Engineer: The target is a DUF1858 domain-containing protein from Methanosarcinales: MPNNNKITGDMKIEEIVAMYPRSLSIFVRYDVGVDGCRCAPFSSLKEGAMIKGIDLDAILKDLNDLAARIDAKNLKRNEYEYTR

The starting minibinder is: SSKLARRATKLFDNYLIFKSQHLSSKEKIKKAKSLLKTRRDLMKELKAEGEDTEESRDFREFFRLLKKKIKKQLKKAKAN

Computed backbone of the complex, before any changes:
Amino acid sequence: MPNNNKITGDMKIEEIVAMYPRSLSIFVRYDVGVDGCRCAPFSSLKEGAMIKGIDLDAILKDLNDLAARIDAKNLKRNEYEYTR
Amino acid sequence: SSKLARRATKLFDNYLIFKSQHLSSKEKIKKAKSLLKTRRDLMKELKAEGEDTEESRDFREFFRLLKKKIKKQLKKAKAN
Repeated sequence: MPNNNKITGDMKIEEIVAMYPRSLSIFVRYDVGVDGCRCAPFSSLKEGAMIKGIDLDAILKDLNDLAARIDAKNLKRNEYEYTR
Repeated sequence: SSKLARRATKLFDNYLIFKSQHLSSKEKIKKAKSLLKTRRDLMKELKAEGEDTEESRDFREFFRLLKKKIKKQLKKAKAN
């Protein structure tokens, strides 16, 4: 059940990592390194989760929670830099 | 941190390629040791920056978990 919309199961894992490099800790924790995740240029998060038997909704929640925290910090930092 | 993030991403990509390859035991051992060296160097770089941020903690977790996965592959290769 994706909560944040930014990251979807149709996205390539490499796209997600490019947007949020901190997501590497999530991918390695879920062991989404089965052959279909990064070794093929067209592997999606959904495909990787399916192959590994991982709950797609669970990993999407973790990824989108991280994305939300990063985006919120960037907004605060931009506000601080502007008002200084 | 952008340079470190890019190198960490490349290391992870190289690990995934390594895991998928059909390599001899000797080739697996050699590549696993090379990946471990790169991981160690990047972890040392991260720790030398000295910041205890959420970002640095996430990358330290990534490097530690990746080490365990590479060592598992190395152990398998040596058992063959």

Analyst: All structures and binding effects here, however plausible, are computed rather than measured.

Engineer: Binder Glu61 forms a salt bridge with target Arg29, and binder Leu66 grazes target Val28. Does E61Q+L66G tend to improve or spoil binding?

Analyst: It is predicted to spoil it badly, leaving no reliable pose. Losing the charge pair or loosening helix 3 with glycine could be responsible.

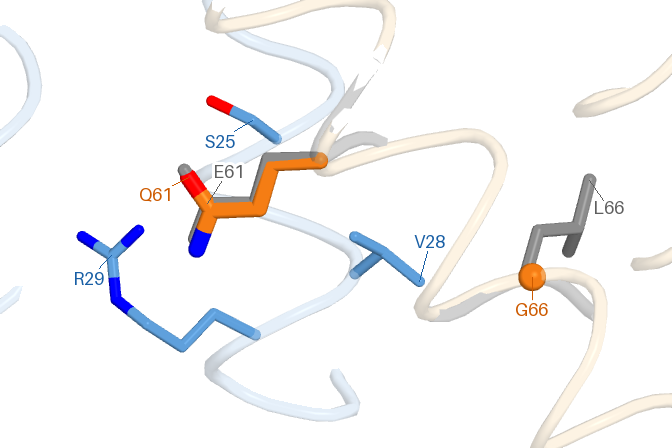
E61Q+L66G laid onto the earlier pose, with old side chains gray, new ones orange, and target Ser25, Val28 and Arg29 blue. These views use one predicted model apiece and draw its polar contacts as dashes; the text goes by what most predictions agree on, which may be fewer bonds.

Engineer: Binder Ala8 brushes target Leu24, while binder Leu16, Glu55 and Leu65 meet target Gly33/Arg38, Arg22 and Val28/Arg29, respectively. Would A8L+L16N+E55A+L65R hurt binding?

Analyst: Yes, it's predicted to hurt. Leu8 rests against target Leu24, but Asn16 loses target Arg38, and Arg65 brings positive charge beside target Arg29. Repulsion may contribute.

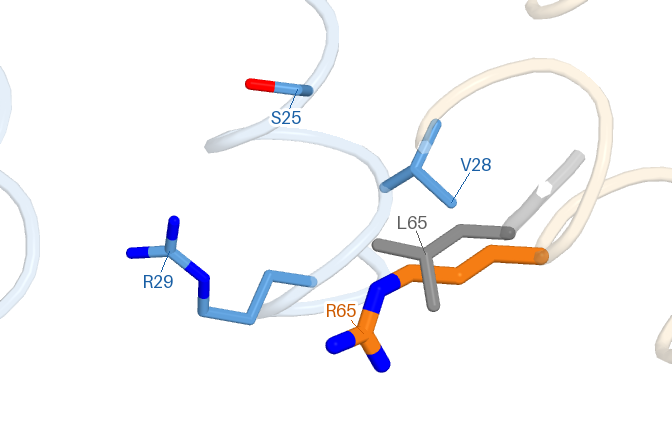
L65R with target Ser25, Val28 and Arg29.

Engineer: Binder Lys19 pairs with target Asp31 near target Lys52, and binder Asp58 pairs with target Arg22. Would you expect K19L+D58W to help engagement?

Analyst: No, I'd expect it to hinder engagement severely. No dependable pose emerges, perhaps because hydrophobic side chains replace both salt-bridging residues.

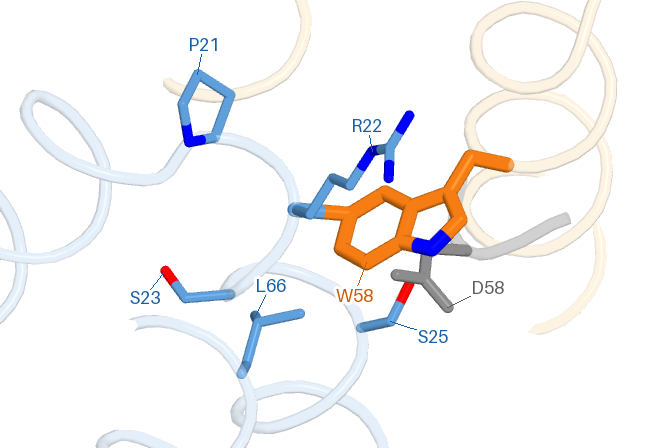
D58W with target Pro21, Arg22, Ser25 and Leu66.

Engineer: Binder Glu54 also pairs with target Arg22, and binder Phe62 covers target Leu24, Ser25 and Val28. What does E54S+F62W do to affinity?

Analyst: It sharply reduces predicted affinity, and the pose becomes uncertain. The missing charge and the bulkier ring are both suspects.

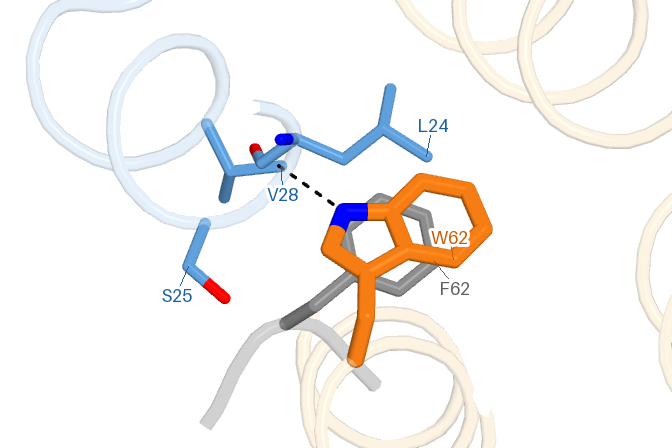
F62W with target Leu24, Ser25 and Val28.

Engineer: Does binding rise after D58N alone, where the binder's aspartate lies against target Arg22?

Analyst: No, predicted binding falls steeply, with no trustworthy pose. Asparagine is similar in size but neutral, which suggests the negative charge matters here.

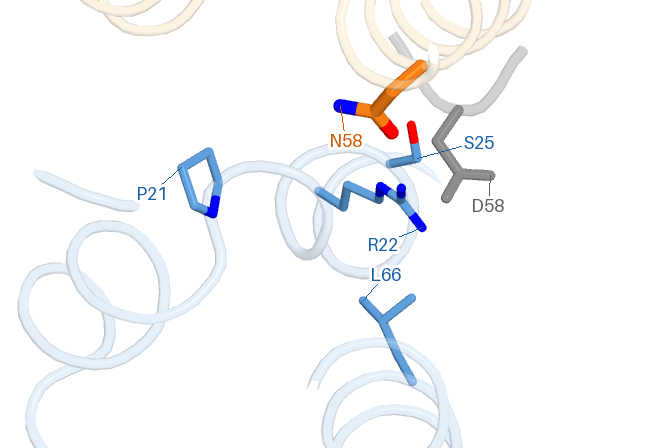
D58N with target Pro21, Arg22, Ser25 and Leu66.

Engineer: Binder Lys19 and Lys69 pair with target Asp31, and binder Glu54 and Glu61 with target Arg22 and Arg29, respectively. Does K19Q+E54Y+E61L+K69F strengthen the hold?

Analyst: No, modelled binding gets much weaker, and the binder cannot be placed reliably. Stripping so much complementary charge probably hurts, though no single edit can be blamed.

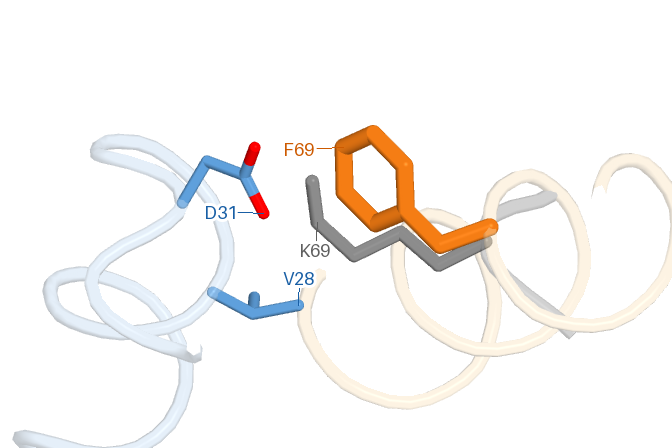
K69F laid onto the earlier pose, with target Val28 and Asp31.

Engineer: Binder Thr9 touches target Val17, and binder Asp58 holds target Arg22. Does T9S+D58Y improve or spoil binding?

Analyst: The prediction is that it spoils it. Ser9 shifts to target Leu24 and Val34. Tyr58 lies against target Arg22 and Leu66 and hydrogen-bonds to the target's Ser25 backbone, apparently without making up for the lost salt bridge.

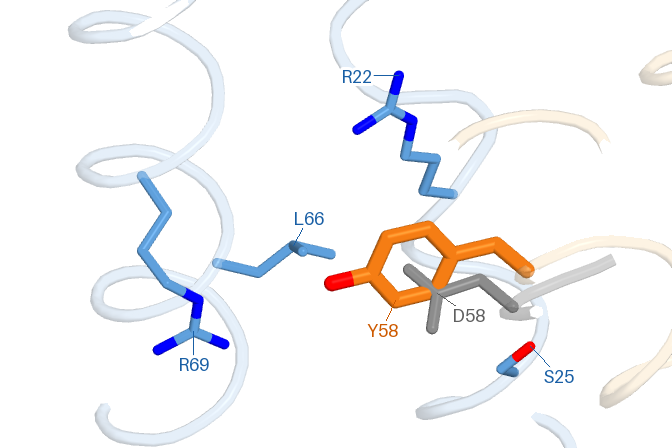
D58Y with target Arg22, Ser25, Leu66 and Arg69.

Engineer: Would F62M hurt, replacing the binder's ring over target Leu24, Ser25 and Val28?

Analyst: No, no real effect is predicted, so the parent sequence stays. Met62 reaches the same residues, suggesting that a flexible hydrophobic chain can stand in for the ring.

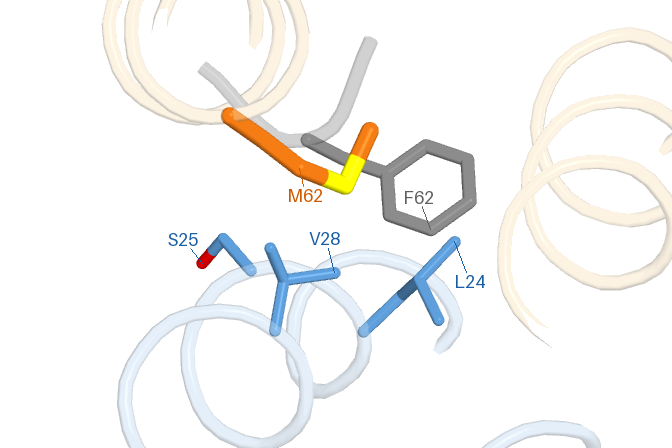
F62M with target Leu24, Ser25 and Val28.

Engineer: Binder Ser20 only skims target Asp35. Would you expect S20E to help?

Analyst: No, it is expected to hinder engagement, although Glu20 gains a salt bridge with target Lys52. Binder Thr9 loses target Val17, but that also happens with the harmless F62M, so the contacts don't explain the decline.

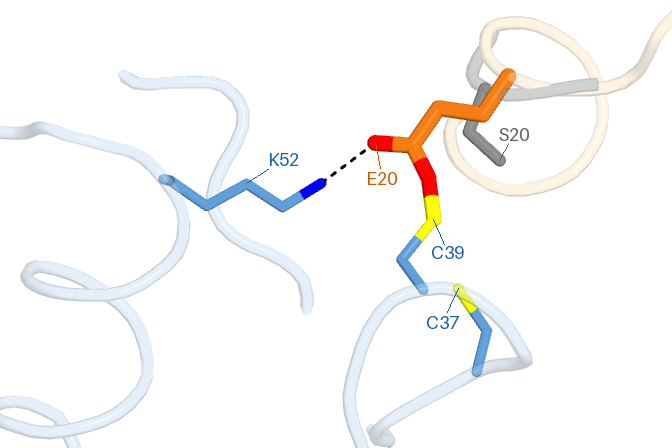
S20E, with the old binder laid onto the new pose, beside target Cys37, Cys39 and Lys52.

Engineer: What does K19N+F62M do to affinity, given binder Lys19's bridge to target Asp31 and binder Phe62's seat on target Leu24, Ser25 and Val28?

Analyst: It leaves predicted affinity about the same, and the starting design remains the parent sequence. Met62 keeps those partners, while Asn19 has no lasting contact. The lysine's bridge seems dispensable, perhaps offset by repulsion from target Lys52.

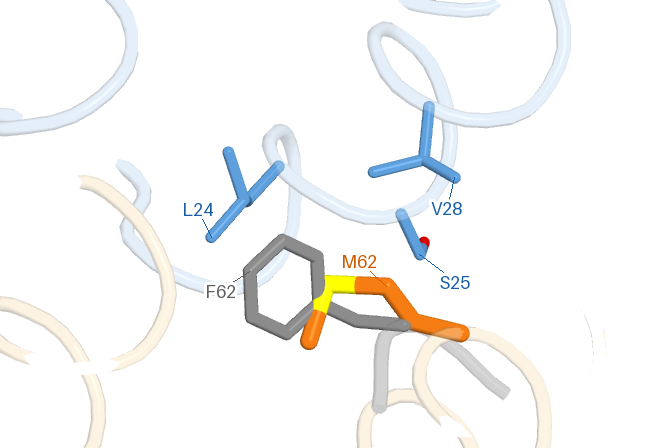
F62M with target Leu24, Ser25 and Val28.

Engineer: Binder Phe12 sits against target Leu24 and Phe27. Does binding rise after F12Y?

Analyst: Yes, predicted binding rises, and this variant becomes the parent sequence. Tyr12 keeps that packing, adds target Val28, and hydrogen-bonds to the target backbone at Phe27 and Val32. The added hydroxyl plausibly anchors the ring.

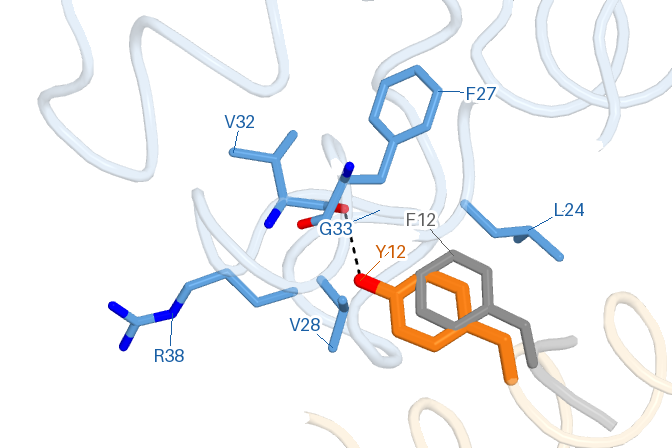
F12Y with target Leu24, Phe27, Val28 and Val32.

Engineer: Alongside those Tyr12 contacts, binder Ser20 now touches target Gly36, and binder Glu54 and Lys69 pair with target Arg22 and Asp31, respectively. Does Y12F+S20Q+E54R+K69R strengthen the hold?

Analyst: No, computed binding gets far weaker. Phe12 loses the hydrogen bonds, Gln20 meets target Arg38, and binder Arg69 keeps its bridge. Arg54 gives up target Arg22 and sits near target Lys73 and Arg77, making charge reversal a plausible, though unisolated, cause.

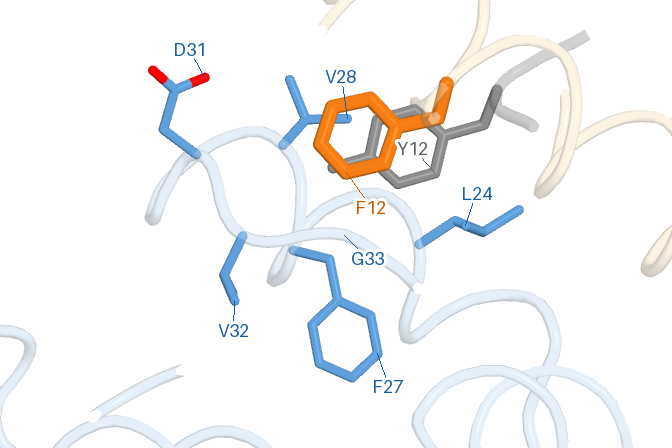
Y12F with target Phe27, Val28, Asp31, Val32 and Gly33.

Engineer: Binder Thr9 contacts target Val17, and binder Lys19 pairs with target Asp31. Would you expect T9V+K19R to help?

Analyst: Yes, it is predicted to help, and both edits join the parent sequence. Val9 spans target Val17 and Pro21, while Arg19 bridges target Asp31 and Asp35 and touches Val34. Either hydrophobic coverage or arginine's reach could explain the gain, which comes despite binder Tyr12 losing its bond to target Val32.

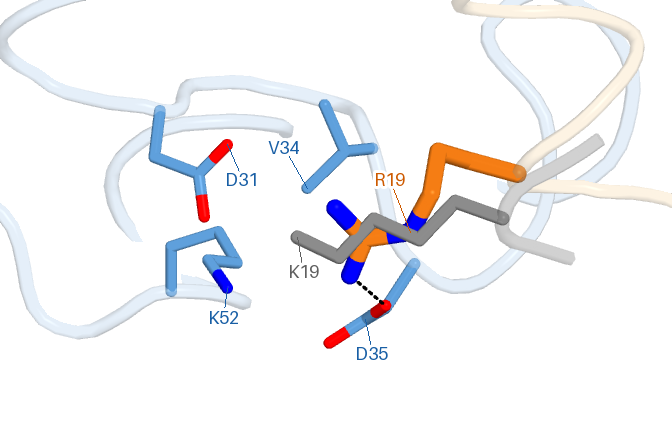
K19R with target Asp31, Val34, Asp35 and Lys52.

Engineer: What does E54L+F62W do to affinity, where binder Glu54 holds target Arg22 and binder Phe62 covers target Leu24, Ser25 and Val28?

Analyst: It greatly reduces modelled affinity, leaving no credible pose. Tryptophan again arrives together with loss of the acid, so crowding and missing charge remain inseparable explanations.

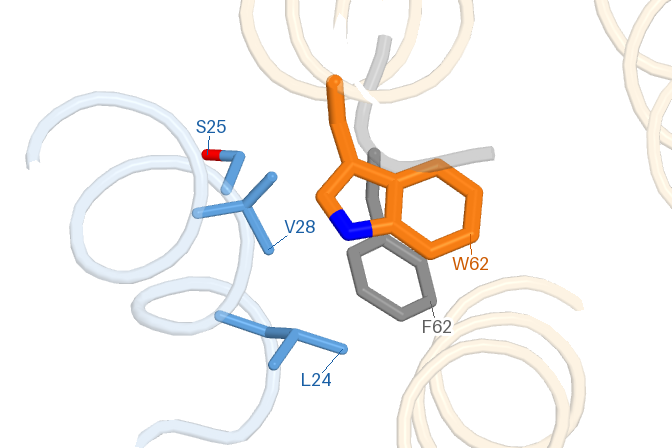
F62W with target Leu24, Ser25 and Val28.

Engineer: Binder Ala8 hardly reaches target Leu24. Does binding rise after A8K?

Analyst: No, it falls sharply in the prediction. Lys8 contacts target Leu24, but binder Ala5 and Phe59 lose target Pro21, and binder Glu55 loses target Arg22. The long, charged chain may pry that patch apart.

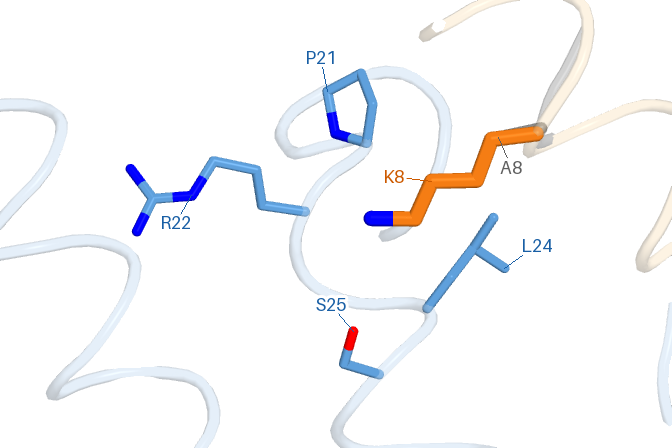
A8K with target Pro21, Arg22, Leu24 and Ser25.

Engineer: Binder Arg19 bridges target Asp31 and Asp35, and binder Ser20 grazes that loop. Binder Phe59 and Phe62 cover target Pro21/Arg22 and Leu24/Ser25/Val28, respectively. Does R19Q+S20P+F59Y+F62V strengthen the hold?

Analyst: No, predicted binding weakens. Tyr59 hydrogen-bonds to the target's Pro21 backbone, but Gln19 loses the bridges and Val62 misses target Val28. Those losses may contribute, as may proline straining helix 1.

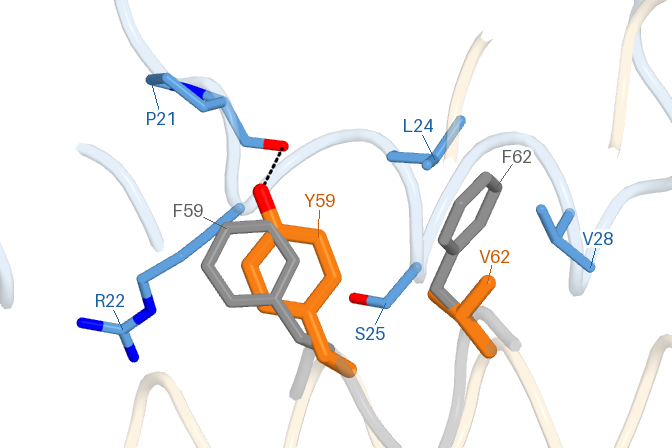
F59Y+F62V with target Pro21, Arg22, Leu24, Ser25 and Val28.

Engineer: Binder Val9 touches target Val17 and Pro21, and binder Tyr12 meets target Leu24, Phe27 and Val28. Binder Asp13 has no steady partner, and binder Ser20 skims target Val34, Cys37 and Arg38. Does V9I+Y12F+D13I+S20A improve or spoil binding?

Analyst: It improves predicted binding and becomes the parent sequence. Ile9 keeps valine's partners, Phe12 adds target Val17, and binder Ile13 reaches target Glu14. Binder Ala20 and Arg19 make backbone-to-backbone hydrogen bonds with target Cys37 and Gly36, respectively. Broader packing and a closer fit to the loop may both help, but no edit earns the credit alone.

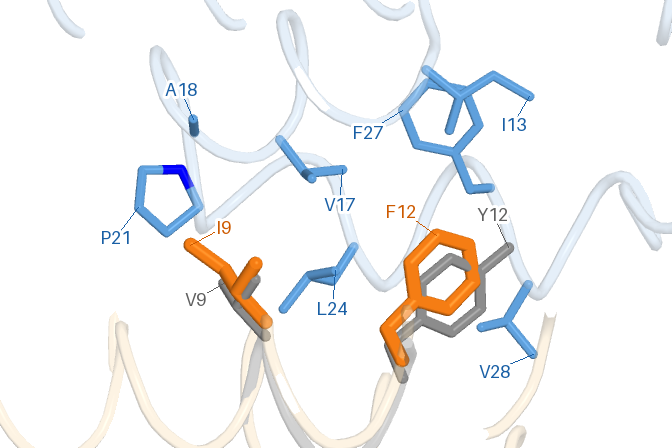
V9I+Y12F with target Val17, Pro21, Leu24, Phe27 and Val28.

Engineer: Binder Ile9 spans target Val17 and Pro21, and binder Lys69 touches target Val28 and pairs with Asp31. Would I9T+K69R hurt?

Analyst: No, little effect is predicted, and neither edit is kept. Thr9 loses target Pro21, while binder Arg69 keeps the bridge and hydrogen-bonds to the target backbone at Val28 and Arg29. The changes may cancel.

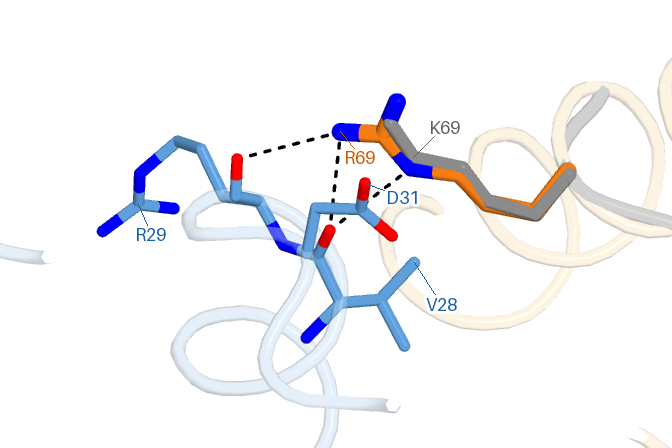
K69R with target Val28, Arg29 and Asp31.

Engineer: Which design is best overall?

Analyst: The one carrying T9I+D13I+K19R+S20A relative to the start. It has a confidently modelled interface and far better predicted binding: SSKLARRAIKLFINYLIFRAQHLSSKEKIKKAKSLLKTRRDLMKELKAEGEDTEESRDFREFFRLLKKKIKKQLKKAKAN

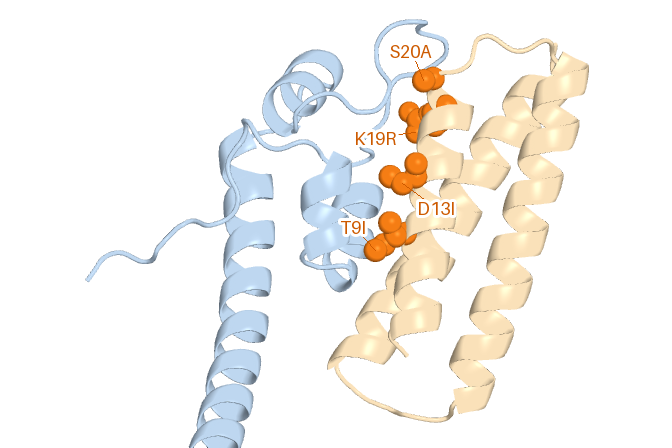
The final complex, with the target pale blue, the binder pale orange and side chains that differ from the start as orange spheres.

Engineer: What does this target want from a binder?

Analyst: The predictions favor a hydrophobic center flanked by complementary charges. Binder Ile9, Phe12, Phe59 and Phe62 cover target Val17, Pro21, Leu24, Phe27 and Val28. Position 62 accepts methionine. At position 12, tyrosine helps as a lone edit, although the best combination has phenylalanine.

On one flank, they favor acids facing target Arg22, most clearly binder Asp58 and probably Glu54. On the other, binder Arg19 and Lys69 meet the acidic part of the target's loop, with a small Ala20 against its backbone. Binder Ile13 extends the packing, though its benefit appears only in combination.

They disfavor neutralizing binder Asp58, or placing lysine at position 8 or glutamate at 20. Tryptophan at 62, arginine at 54 or 65, loss of the acid at 61, and glycine or proline within the helices also look risky, but that evidence comes only from combined edits.